# Binder contacts with a GIY-YIG catalytic domain protein

A tryptophan projecting from an arginine-bearing helix was the most distinctive residue of the site on the target, a GIY-YIG catalytic domain protein from Olsenella. The site also took in neighbouring strands and an N-terminal loop, and the starting design was a helical minibinder of 79 residues.

Target sequence: MPEAEPSAGQKGRPVSGESAPKPRTYYVYVLECEDGSLYSGITTDVVRRLREHLSQRPPGARYTQRHRPVGLRGLWACEGRSPACRLEWRLHHASRPQKLELLAAPELAGGEWGPVGKEERLVLWEEAVVPTGA

Starting binder: QKLSKEERRAKYLTELRQAMSWFFGMPLSELQAMPDKTVVERAKWLKGKGEELPELEEDEDFQDVMAALRYYRRVEREQ

The predicted pose of the binder on its target:
């Protein structure tokens, strides 16, 4: 008795029909850690996420729990989770020289990603290192 | 007509590529040019992002990728 295997996905969407579910700004970030290593991630709230990493406790990443972040080395804004995941995948699988090239010339990420300059990254970082509620 | 293990593997990799094309907003041809191993590793990487961005669990395209990945891995573990 033959039975078709279940289908994992059955959408008839066009290949070129890229869409974000909701208009929402996502950020792709790169942290420099105390040992010089680089950690990349995605968030909708940069300061909150930096505080999580700086706490070195959940919900921060296991990596930054073991490697203290010391700076916000790169930051890009984009619309929707798809572009954010595309850029972070590129960073995650890039060699260190490739990461450094992109960090030195962040516009090379492409038109979907708006680089956030050093001065603004510093403001965000400084906000994150200040404890909330004193 | 029952599909062989190899035919089911190919089916789920095709479905995985299609779901990833929708989720990542990438042309399907780019995913088709990518080695199977790389496609699977990217899907596993995306699974880990669900822990960092819980709102992804509500995303239909994300769930399609996760379903295709689950069926692929089930086939890989047979016999």
């Amino acid at each position: 008795m033959p039975e078709a295997e279940p289908s994992a996905g059955q959408k008839g969407r066009p290949v070129s029909g890229e869409s974000a579910p909701k208009p929402r700004t996502y950020y792709v970030y790169v942290l420099e850690c105390e040992d010089g290593s680089l950690y990349s991630g995605i968030t909708t709230d940069v300061v909150r996420r930096l505080r999580e990493h700086l706490s070195q406790r959940p919900p921060g990443a296991r990596y930054t729990q073991r490697h203290r972040p010391v700076g916000l080395r790169g930051l890009w804004a984009c619309e929707g989770r798809s572009p954010a995941c595309r850029l972070e995948w590129r960073l995650h699988h890039a060699s260190r020289p490739q990461k450094l090239e992109l960090l030195a010339a962040p516009e090379l990420a492409g038109g979907e990603w708006g680089p956030v300059g050093k001065e603004e990254r510093l403001v965000l970082w400084e906000e994150a290192v200040v404890p909330t509620g004193a | 007509q029952k599909l062989s293990k190899e035919e089911r593997r190919a089916k789920y990799l095709t479905e995985l590529r299609q779901a990833m094309s929708w989720f990542f907003g990438m042309p399907l041809s780019e995913l088709q040019a990518m080695p199977d191993k790389t496609v699977v590793e990217r899907a596993k990487w995306l699974k880990g992002k669900g822990e960092e961005l819980p709102e992804l669990e509500e995303d239909e395209d994300f769930q399609d990728v996760m379903a295709a990945l689950r069926y692929y891995r089930r086939v890989e573990r047979e016999q």

Structures and outcomes were computed rather than measured, reflecting how a prediction model rated each variant's interface. Each step introduced mutations into the best binder so far, called the reference.

## The target helix and its flanks

The first step put isoleucine in place of Glu15, lysine in place of Arg42 and tyrosine in place of Trp45, and scored below the reference. Binder Trp45 had rested against target Cys85, Glu88, Trp89 and His92, while Arg42 met target Trp89 and Glu15 hydrogen-bonded to target Ser7 and Ala8. A smaller ring may have covered the helix less well, but the variant could not be placed reliably.

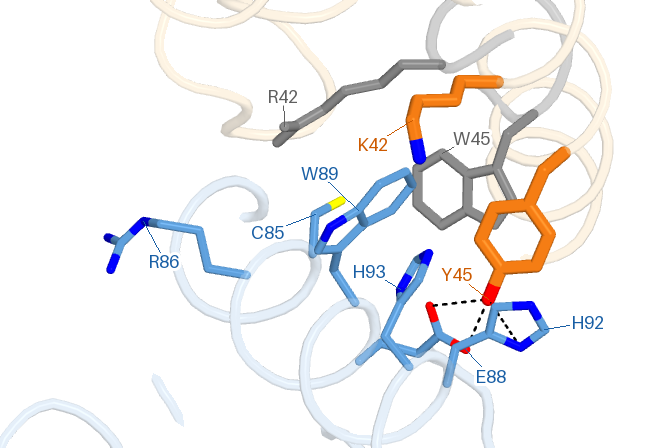
Tyrosine in place of Trp45 and lysine in place of Arg42 near target Trp89 and His92, with old side chains gray, new ones orange and target residues blue. Only one of the repeated predictions is pictured each time, with dashes for its possible hydrogen bonds; the discussion ignores those that don't recur across predictions.

Serine in place of Thr38, proline in place of Asp61 and glycine in place of Ala67 scored far below the reference. Of the original residues, only Asp61 had substantial contacts, salt bridges to target Arg13 and Arg81. Losing its charge, or weakening its helix with proline and glycine, might explain why no dependable pose emerged.

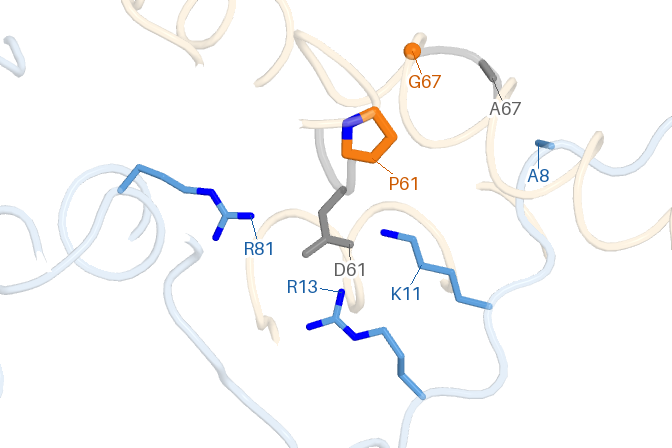
Proline in place of Asp61 and glycine in place of Ala67, overlaid on the reference pose near target Arg13 and Arg81.

With histidine in place of Gly25, lysine in place of Trp45 and threonine in place of Leu53, the binder fell far below the reference. Its placement was uncertain, but it had given up both the broad Trp45 ring and the leucine lying against target Ile42, suggesting a loss of hydrophobic packing.

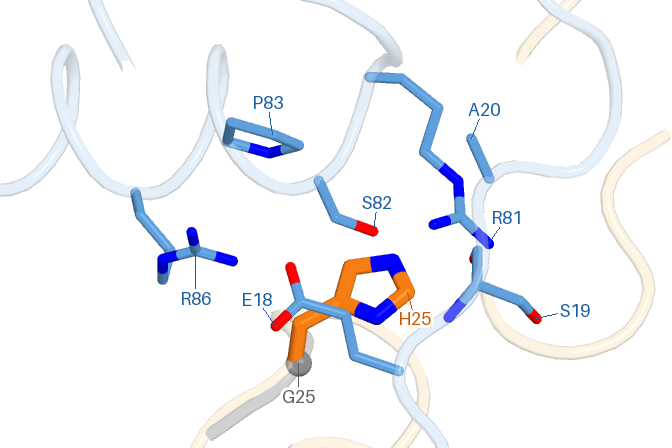
Histidine in place of Gly25, overlaid on the reference pose near target Ser82 and Arg86.

## The target strands and N-terminal loop

The fourth step combined phenylalanine in place of Leu3, leucine in place of Met26 and aspartate in place of Glu55, and scored below the reference. All three original residues had only grazed the target, Glu55 doing so at target Arg24, Tyr26 and Thr44. Neither these faint contacts nor the variant's uncertain pose explained the decline.

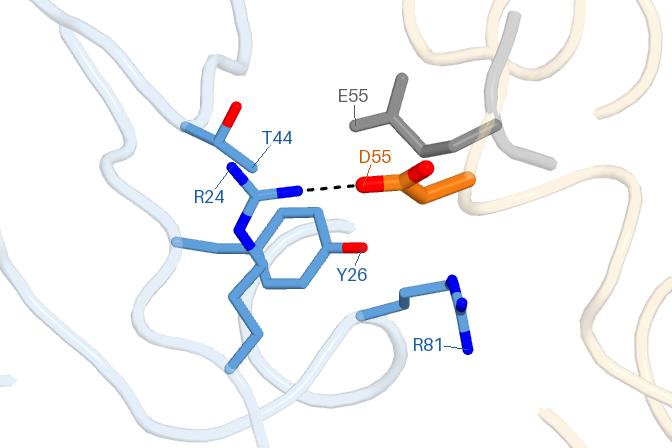
Aspartate in place of Glu55, near target Arg24, Tyr26 and Thr44.

Isoleucine in place of Lys11 and glutamate in place of Asp64 also came in below the reference. Binder Lys11 had hydrogen-bonded to the backbone of target Glu5 and Pro6, which an isoleucine side chain cannot do, whereas Asp64 only brushed target Ala8. Without a reliable pose, that explanation remained tentative.

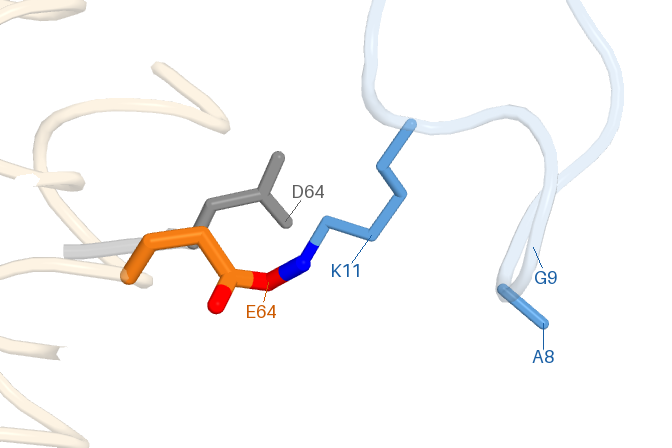
Glutamate in place of Asp64, near target Ala8, Gly9 and Lys11.

Next came threonine in place of Tyr12, tyrosine in place of Glu60 and phenylalanine in place of Tyr71, which together scored far below the reference. Binder Tyr12 had hydrogen-bonded to target Glu5 and Pro6, Tyr71 had lain against target Pro6 and Ala8, and Glu60 had no regular partner. The new arrangement was unresolved, though removing the Tyr12 ring could have disturbed either the interface or the binder's fold.

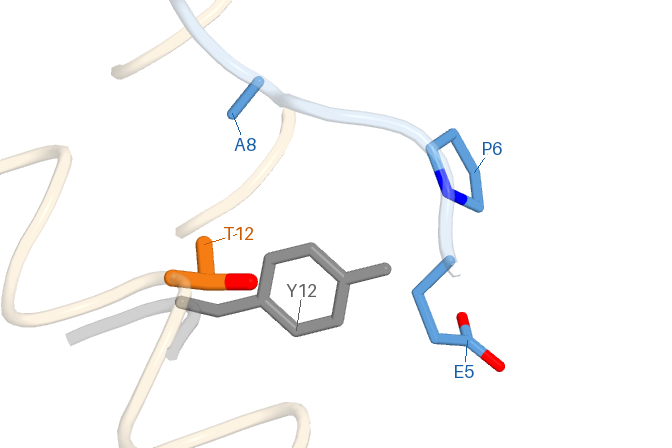
Threonine in place of Tyr12, overlaid on the reference pose near target Glu5, Pro6 and Ala8.

Arginine in place of Glu52 and aspartate in place of Glu60 left the design far below the reference. Binder Glu52 had hydrogen-bonded to target Tyr39. Reversing its charge beside an arginine-rich surface seemed the likelier cause, although no trustworthy pose was available to confirm it.

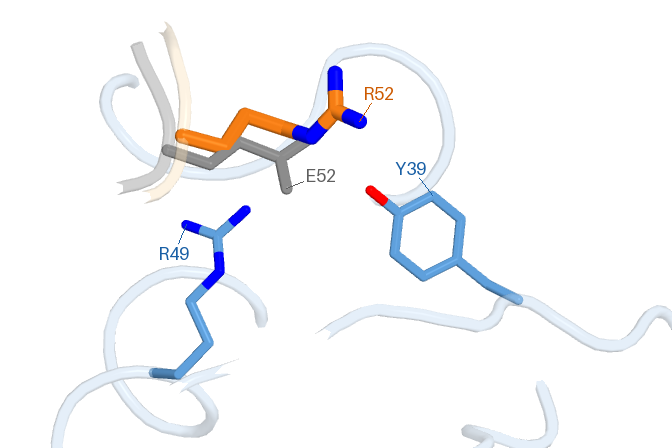
Arginine in place of Glu52, near target Tyr39 and Arg49.

The eighth step, with aspartate in place of Glu15 and alanine in place of Met20, scored far above the reference. The shorter Asp15 gave up the contacts with target Ser7 and Ala8, and binder Tyr71 lost its packing against target Pro6 and Ala8. Position 20 had no lasting target contact before or after. These losses did not explain the gain, but they suggested that this stretch of the target loop was dispensable. Both mutations were carried forward.

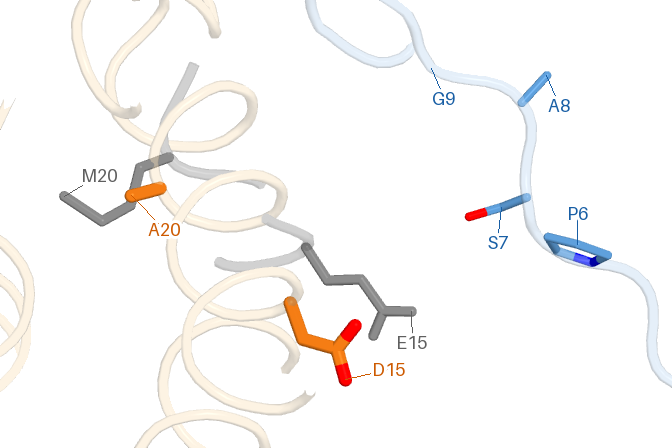
Aspartate in place of Glu15 and alanine in place of Met20, with target Pro6, Ser7 and Ala8.

## The aromatic centre and its charged rim

Tyrosine in place of Phe23, isoleucine in place of Arg42 and glutamine in place of Trp45 scored far below the new reference. Binder Phe23 had packed against target Arg81 and Cys85, and Arg42 and Trp45 both met target Trp89. The variant had no well-defined placement, plausibly because two aromatic positions had become more polar.

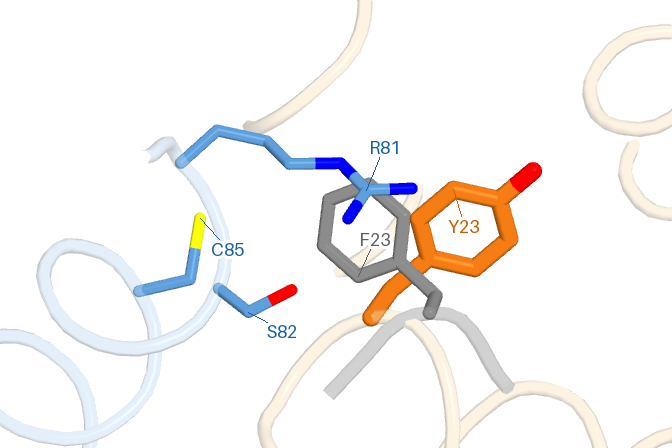
Tyrosine in place of Phe23, overlaid on the reference pose near target Arg81, Ser82 and Cys85.

A step with lysine in place of Glu52 and asparagine in place of Glu55 ended far below the reference. Binder Glu52 had hydrogen-bonded to target Tyr39, while Glu55 had a salt bridge to target Arg24 and a hydrogen bond to target Tyr26. Lysine might have relieved repulsion from nearby target Glu88, but losing both acids apparently mattered more, and the pose became uncertain.

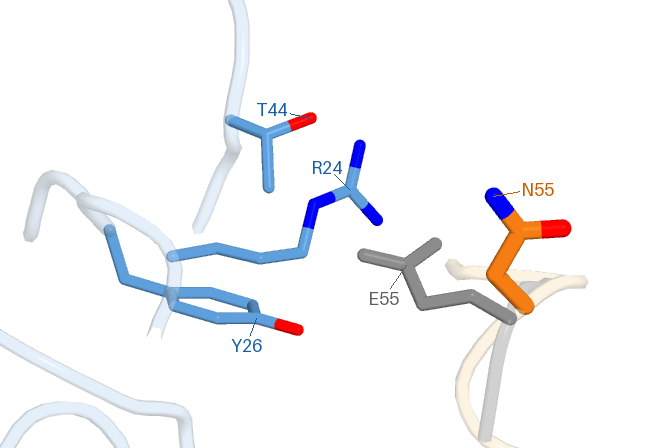
Asparagine in place of Glu55, overlaid on the reference pose near target Arg24 and Tyr26.

Leucine in place of Arg42 and proline in place of Glu60 scored above the reference, and both were kept. Leu42 packed against target Trp89 as arginine had, perhaps offering the ring a better nonpolar partner. Pro60 only skimmed target Arg13, with which Glu60 had by then formed a salt bridge. Neither mutation was tested alone.

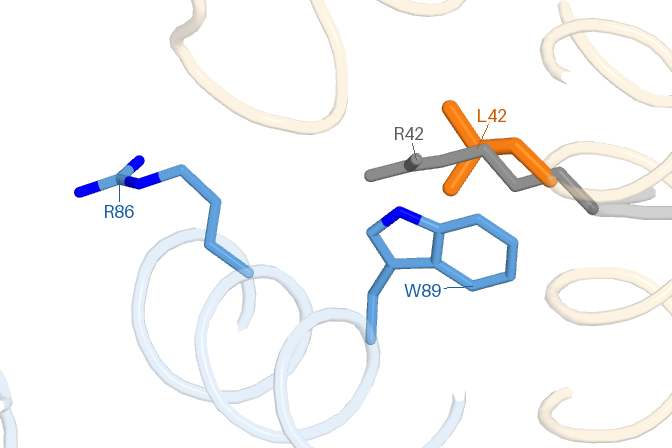
Leucine in place of Arg42, near target Arg86 and Trp89.

With lysine in place of Glu51, aspartate in place of Glu58 and phenylalanine in place of Tyr71, the design rose above the reference and replaced it. None of these positions engaged the target consistently before or after, so direct contacts did not account for the gain.

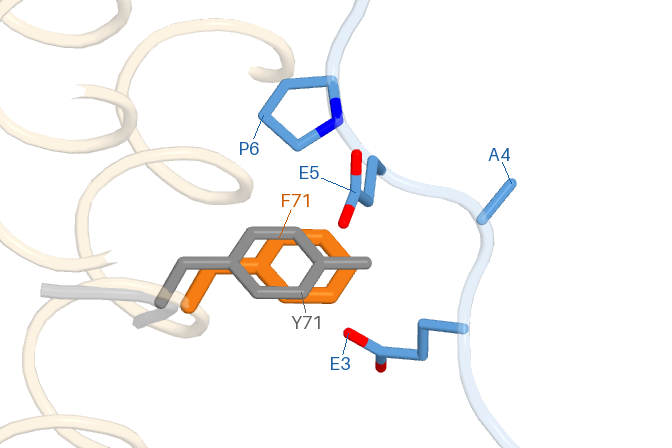
Phenylalanine in place of Tyr71, with target Glu5 and Pro6.

The next step put tryptophan in place of Phe24 and glutamine in place of Glu55, and scored far below the reference. Binder Phe24 had nestled against target Cys85 and Arg86, and Glu55 had hydrogen-bonded to target Tyr26. Crowding by the larger ring or loss of the negative charge could have been responsible, but the predicted complex was too uncertain to tell.

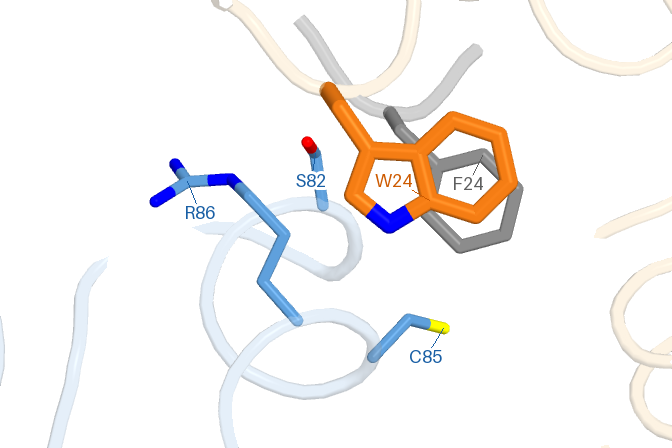
Tryptophan in place of Phe24, near target Ser82, Cys85 and Arg86.

## Target Arg13 and the adjoining loop

Asparagine in place of Trp22 and glutamine in place of Asp64 scored about level with the reference and were not adopted. Packing against target Gln10 and Arg13 vanished with the tryptophan, and binder positions 61 and 64 both lost their salt bridges to that arginine. These loop contacts therefore appeared to add little to predicted binding.

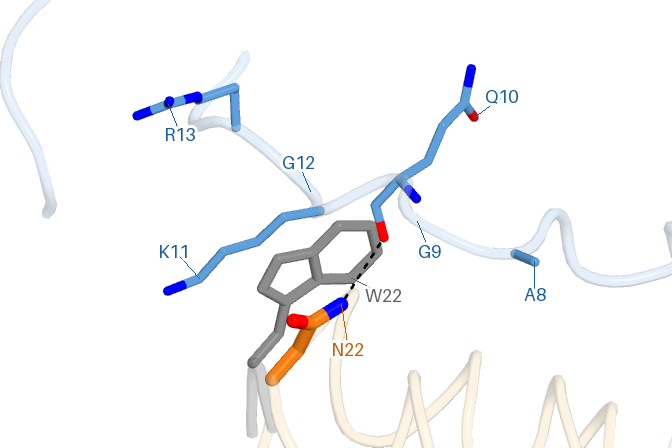
Asparagine in place of Trp22, with target Gln10 and Arg13.

Isoleucine in place of Trp22, phenylalanine in place of Glu55 and serine in place of Asp61 dropped the design far below the reference. No credible pose resulted. Because Trp22 had just proved replaceable, the likelier causes were the loss of the Glu55 hydrogen bond to target Tyr26 and of the Asp61 salt bridge to target Arg81.

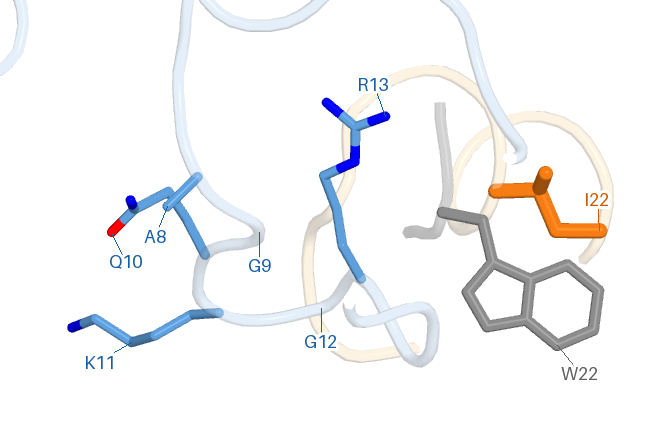
Isoleucine in place of Trp22, with target Gln10, Lys11 and Arg13.

With glutamate in place of Asp15 and glutamate in place of Phe71, the binder scored on a par with the reference, which was retained. Neither position held a stable target contact in either design. Since Glu15 returned without evident cost, Ala20 may have mattered more in the eighth step, although no variant isolated it.

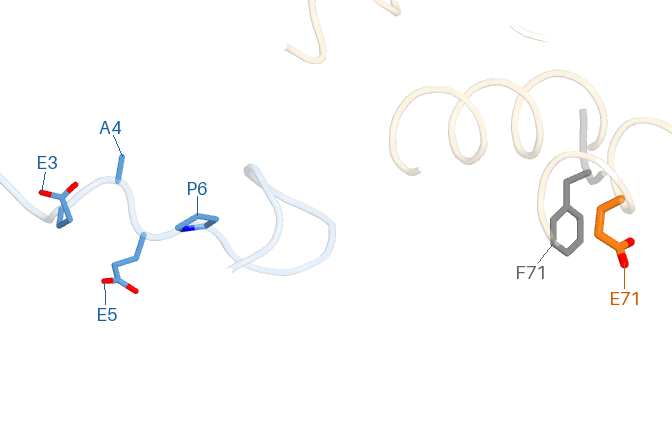
Glutamate in place of Phe71, with target Glu3, Glu5 and Pro6.

## The whole interface

The best design came from the twelfth step and scored far above the start. Its mutated residues were Asp15, Ala20, Leu42, Lys51, Asp58, Pro60 and Phe71.

Final binder: QKLSKEERRAKYLTDLRQAASWFFGMPLSELQAMPDKTVVELAKWLKGKGKELPELEDDPDFQDVMAALRFYRRVEREQ

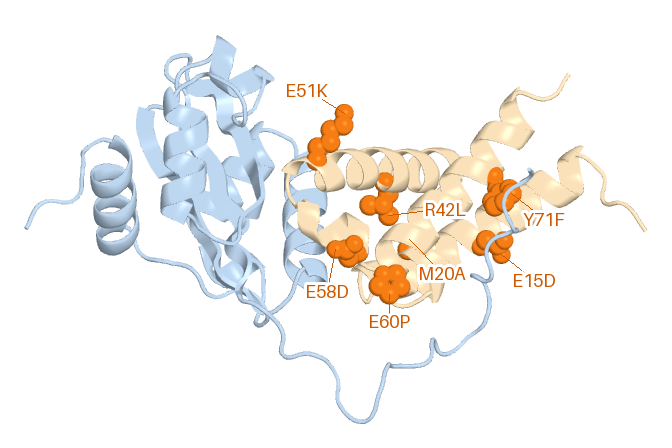
The final complex, with the target pale blue, the binder pale orange and side chains that differ from the start as orange spheres.

The predictions favored a hydrophobic centre, with binder Phe23, Phe24 and Trp45 covering the target helix from Arg81 to His92. Binder Leu42 met target Trp89, and binder Leu53 lay against target Tyr26 and Ile42. Around this centre, the favored design paired its Asp59 and Asp61 with target Arg81, its Lys49 with target Glu88 and its Glu55 with target Tyr26. The tested contacts with the target's N-terminal loop appeared largely expendable.

Because mutations always came in groups, the features to avoid could only be inferred. The predictions disfavored designs that altered the central aromatic residues, put a positive charge at binder position 52, or replaced binder Glu55 or Asp61. They favored an intact aromatic centre bordered by acidic side chains.